# Nanobody substitutions against UPF0248 protein Metus_1115

The target was Metus_1115, a UPF0248 protein from Candidatus Verstraetearchaeota. The sequence used may represent one domain of it.

Target sequence: MTTIREMLNKIKWSGEGGLGGYGIVIIHRGAPGNRRVIRGEDVKDIAPRALICSEGGEEVVIPYHRVVALIRDGRVIWDRRIKE

Starting nanobody (VHH, 125 residues): QVQLQESGGGLVQAGGSLRLSCTTSGFTSFIVIGSWFRQAPGEEREFVGAITLANGRTDYADSVKGRFTISRDNAKNTFYLQMNSLKTEDTAVYYCAATWLWDRPTDRPDAMNYWGQGTQVTVSS

Predicted complex (target, then binder):
Amino acid sequence: MTTIREMLNKIKWSGEGGLGGYGIVIIHRGAPGNRRVIRGEDVKDIAPRALICSEGGEEVVIPYHRVVALIRDGRVIWDRRIKE
Amino acid sequence: QVQLQESGGGLVQAGGSLRLSCTTSGFTSFIVIGSWFRQAPGEEREFVGAITLANGRTDYADSVKGRFTISRDNAKNTFYLQMNSLKTEDTAVYYCAATWLWDRPTDRPDAMNYWGQGTQVTVSS
């Protein structure tokens, strides 16, 4: 099973504009569905334990266990659990 | 930062047709489902239908099956509601909505992340 960090690095180094255009869905209690989306272009670094993001000029650290999906062009391309 | 805007509402005679559009703008690449709801005065919002934007699969409320068709044009970031054989009971404010919650029921208002402002459809007899 591919880890989220491995998938994000694969996308970043694919030569297709990196993470731009991707939505990174994270657990966020209190939001609709207890999730929210981070724009791929706001990711600054794919660090060993977490994503480092910039939102509104603020650094946001997202541990990988809080990432549940990647979406591009209306399609879920990665999901924390293998799709049944 | 994601905005939805309906257009195409108006007055139409019973038996007539009308096409609504929902144009999405902003950061839209992660939207998975486009939906239509409607609300008559004094009533709760009612699901009309939904489309999965990536593959075009549709689902409809029983009250509109066979008369309404949802389609999309992903190049224009727009999805549509074609309403045929309109009845006076179809009179309502129609709302488009969108979600990226791929694992929630599409017929629930509380599963929608974004809403349009609504457009009035009035069907006269």

The site comprised strands and adjoining loops within target segments G21 to V25, P32 to R39 and V68 to D79. All structures and binding outcomes here were computed predictions, and none was measured. Each design made one nanobody substitution in the best design so far. Numbering is sequential along each chain and follows no antibody scheme.

## The CDR3 and CDR1 loops

For W102V, the predicted binding verdict was unfavorable against the start. It replaced a large CDR3 aromatic with a small branched side chain. Neither the start nor this variant could be placed reliably on the target, so contacts could not explain the decline.

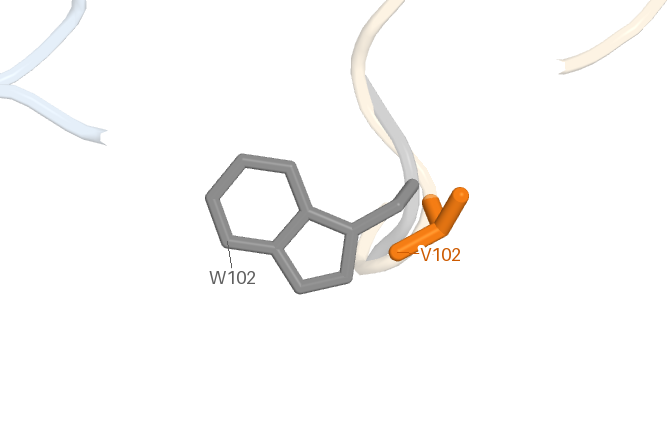
W102V, with the old binder laid onto the new pose, the old side chain gray and the new one orange; target residues, blue elsewhere, are too distant to draw. Only one of the repeated predictions is pictured each time, with dashes for its possible hydrogen bonds; the description keeps to bonds found in a majority of the models.

In a word, predicted binding with S29R was worse. A small CDR1 hydroxyl gave way to a long, positively charged side chain. The binding orientation remained uncertain, and serine stayed.

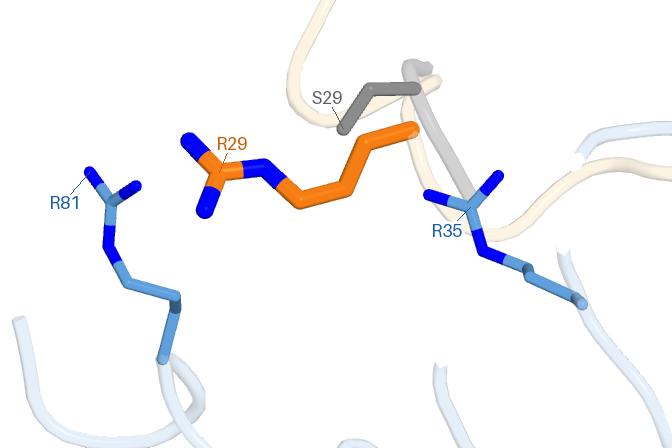
S29R with target R35 and R81, the old binder laid onto the new pose.

With D103L, modelled binding deteriorated relative to the start. Exchanging a CDR3 carboxylate for a hydrophobic group again gave no dependable placement to interpret, and the start remained the best design so far.

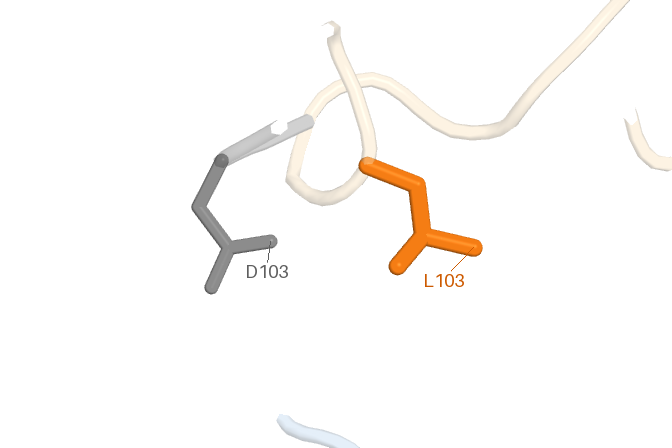
D103L, with the old binder laid onto the new pose and no target residue near enough to draw.

Looking at W100F, the predicted verdict was strongly favorable, and it was carried forward. The previously unsettled nanobody now adopted a defined pose, with F100 in CDR3 lying against target V25, R35, R36 and V37. Valines and the aliphatic stems of arginines can form a good bed for a phenyl ring. The larger indole of tryptophan may not have fitted there.

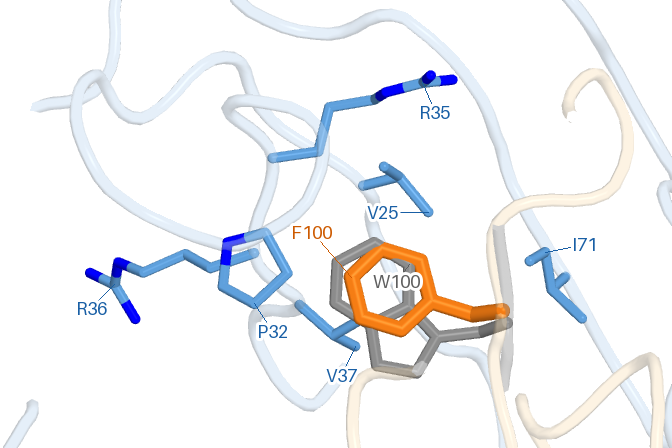
W100F with target V25, P32, R35, R36, V37 and I71.

F27D was best summed up as neutral for predicted binding, and it was not adopted in this design. In CDR1, F27 had rested on target G21, G23 and R39, whereas D27 kept only R39 and formed a salt bridge with it. Binder F30 also moved from target I71 to Y22, G23 and R39. The new charge pair and rearrangement may have roughly offset the lost aromatic packing.

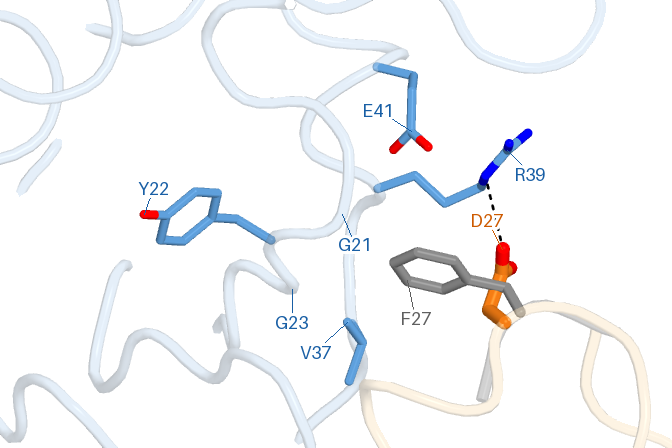
F27D with target G21, Y22, G23, V37, R39 and E41.

With A111L, computed binding improved, giving a new best design so far. A111 in CDR3 had made no consistent target contact, while leucine just reached the target loop at P32 and G33. Binder L101 meanwhile lost its contact with target G33. Extra hydrophobic cover near the proline may have helped, although such light contact hardly explained the gain.

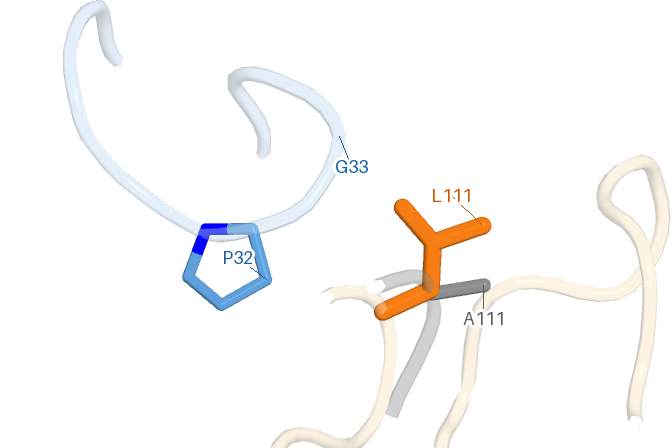
A111L with target P32 and G33.

For W102M, the predicted verdict was strongly unfavorable. W102 had spanned target A69, V76 and D79, but methionine retained only V76, and the salt bridge from binder D103 to target R35 disappeared. Since valine had also fared worse here, hydrophobicity alone seemed insufficient. The broad, rigid indole probably both covered these strands and steadied the neighboring part of CDR3.

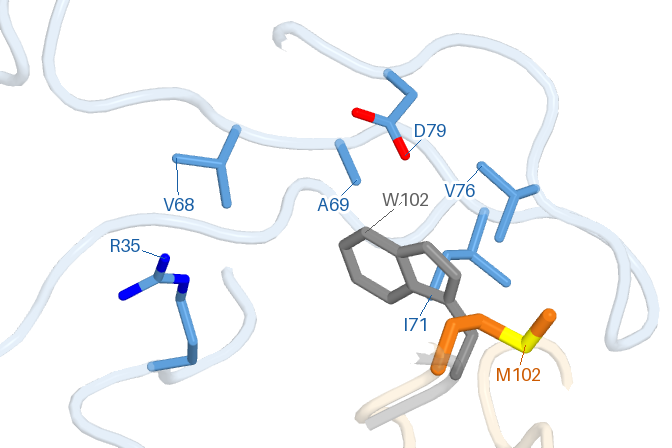
W102M with target R35, V68, A69, I71, V76 and D79.

## CDR2 and the far end of CDR3

In short, A54D was far worse for predicted binding. A54 in CDR2 had sat against target R75, and with aspartate the nanobody no longer had a reliable pose. An acid beside an arginine can look attractive, but a salt bridge needs room and suitable geometry. This position may have offered neither.

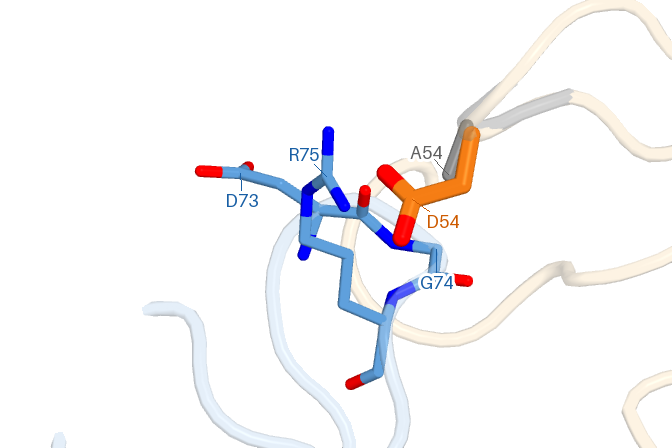
A54D laid onto the earlier design's pose, with target D73, G74 and R75.

With M112Y, modelled binding was essentially unchanged, so methionine stayed. M112 in CDR3 had only grazed target P32. Tyrosine made no lasting target contact, while binder N113 came to rest on that proline. Position 112 appeared to contribute little directly with either side chain.

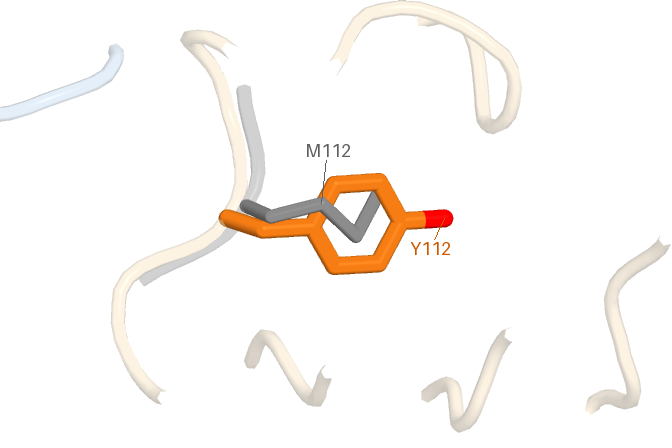
M112Y, with no target residue near enough to draw.

## CDR1 and the target surface from R39 to G74

Looking at S29K, the predicted verdict was strongly unfavorable. S29 had hydrogen-bonded to the backbone of target G21, while its own backbone paired with those of target D73 and G74. Lysine left the complex without a dependable arrangement. Together with S29R, this suggested that a close backbone approach suited a small hydroxyl and could not accommodate a long, positive side chain.

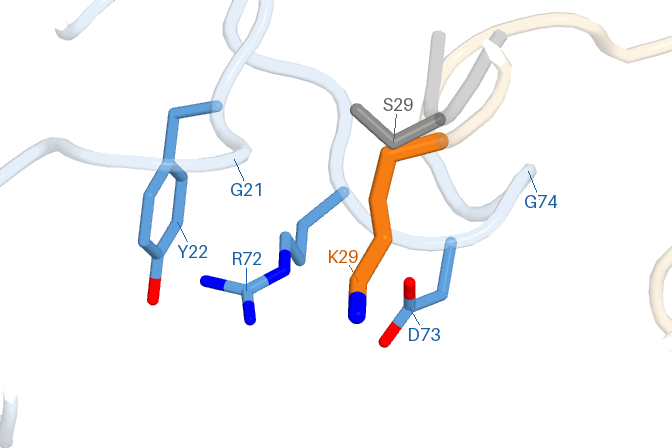
S29K laid onto the earlier design's pose, with target G21, Y22, R72, D73 and G74.

The word for V32I was neutral, as predicted binding stayed about the same. V32 in CDR1 had leaned on target I71, and isoleucine kept that contact while also reaching target G74. There seemed to be room for the extra carbon but little benefit from it, and valine was retained.

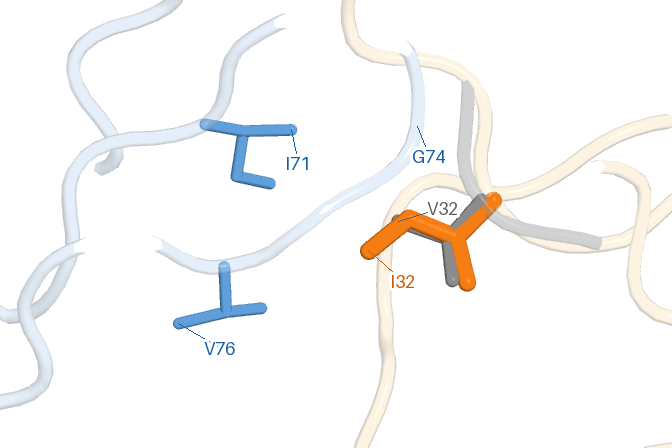
V32I with target I71, G74 and V76.

With F27D, now on the W100F+A111L background, predicted binding improved, and the substitution was carried forward. F27 had touched target G21 and R39. D27 gave up the glycine but formed a salt bridge with the arginine, despite lying near the like charge of target E41. Binder F30 again shifted from target I71 to Y22, G23 and R39, and binder W102 lost contact with target D79.

The charge pair plausibly helped, but it had also formed when F27D was neutral. Only A111L distinguished the two backgrounds, and the contacts did not show why that mattered.

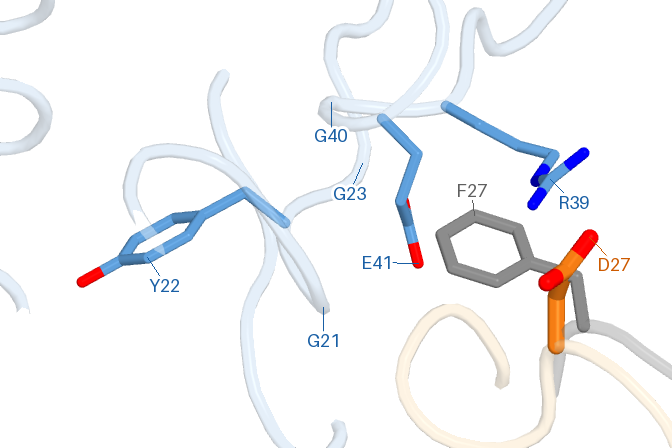
F27D with target G21, Y22, G23, R39, G40 and E41.

## The CDR2 and CDR3 contact patches

For L53V, the computed binding verdict was favorable, and it joined the best design so far. L53 in CDR2 had lacked a consistent target contact, whereas valine settled against target G74. Glycine leaves its backbone exposed, and the shorter side chain may have allowed a closer fit to that loop.

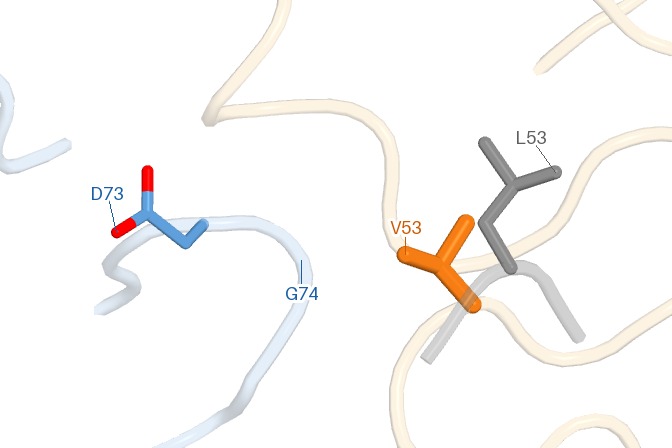
L53V with target D73 and G74.

In a word, D110E was neutral for predicted binding, and aspartate stayed. Both acids only brushed target P32 from CDR3, so the added length offered no evident advantage. A backbone hydrogen bond between binder S29 and target D73 was lost without a clear penalty.

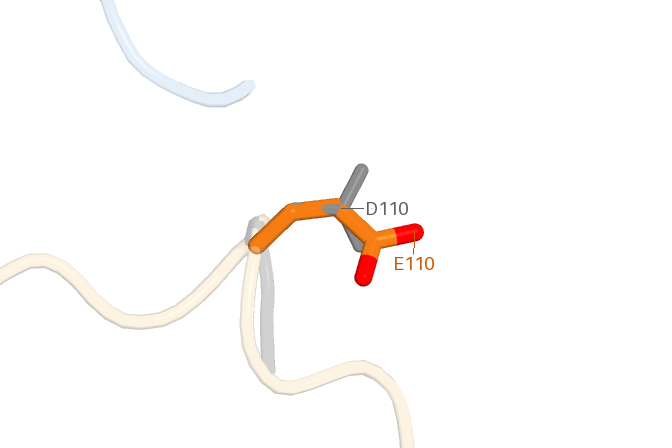
D110E, with no target residue near enough to draw.

With F100N, modelled binding deteriorated sharply. Phenylalanine had covered target V25, R35, R36 and V37, and with asparagine the nanobody could no longer be placed with confidence. A small polar amide was probably a poor match for that largely nonpolar bed. Since tryptophan had also left the pose unresolved, the position appeared to select for both size and hydrophobicity.

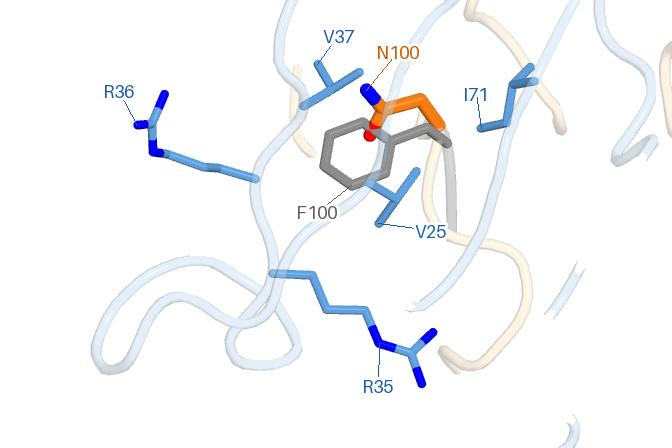
F100N laid onto the earlier design's pose, with target V25, R35, R36, V37 and I71.

Looking at A54T, the predicted verdict was unfavorable, and alanine was kept. A54 had rested against target R75 and hydrogen-bonded to it through its own backbone. Threonine touched target G74 and R75 but lost that bond, while binder V53 lost its contact with target G74. As with aspartate, a side chain larger than alanine may have disturbed the close seating of CDR2.

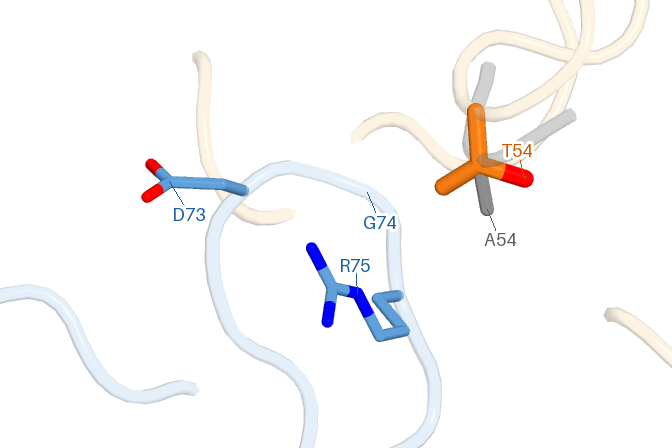
A54T with target D73, G74 and R75.

## The interface as a whole

The best design overall was F27D+L53V+W100F+A111L. It was predicted to bind far better than the start, with a confidently modelled interface.

Final sequence: QVQLQESGGGLVQAGGSLRLSCTTSGDTSFIVIGSWFRQAPGEEREFVGAITVANGRTDYADSVKGRFTISRDNAKNTFYLQMNSLKTEDTAVYYCAATFLWDRPTDRPDLMNYWGQGTQVTVSS

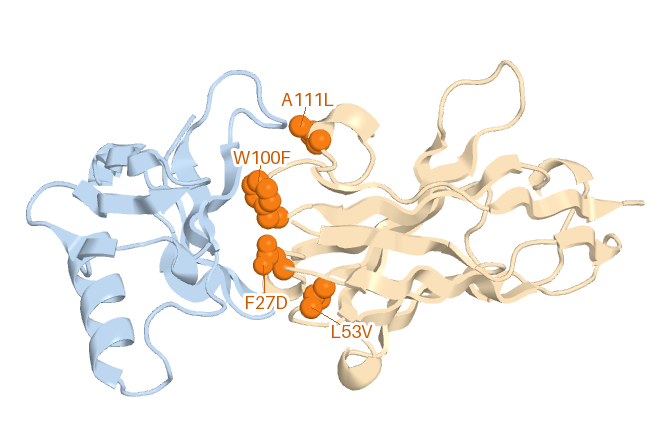
The whole final complex, with the target pale blue, the binder pale orange and side chains that differ from the start as orange spheres.

The predictions favored an interface carried by two CDR3 aromatics: phenylalanine at 100 against target V25 and R35 to V37, and tryptophan at 102 against target V68, A69 and V76. Beside them, binder L101 lay on target P32 and R35, and binder D103 formed a salt bridge with that arginine. Leucine was preferred to alanine at 111, while the substitutions at 110 and 112 made little difference.

In CDR1, the predictions favored serine at 29 for hydrogen bonding to the target backbone and, with binder L111 present, aspartate at 27 opposite target R39. Binder F30 covered target G23, V37 and R39, and either valine or isoleucine at 32 served against target I71. In CDR2 they favored compact side chains, valine at 53 and alanine at 54, against target G74 and R75.

The choices to avoid, by these predictions, were long positive side chains at binder position 29, aspartate or threonine at 54, tryptophan or asparagine at 100, smaller nonaromatic side chains at 102, and leucine in place of the acid at 103.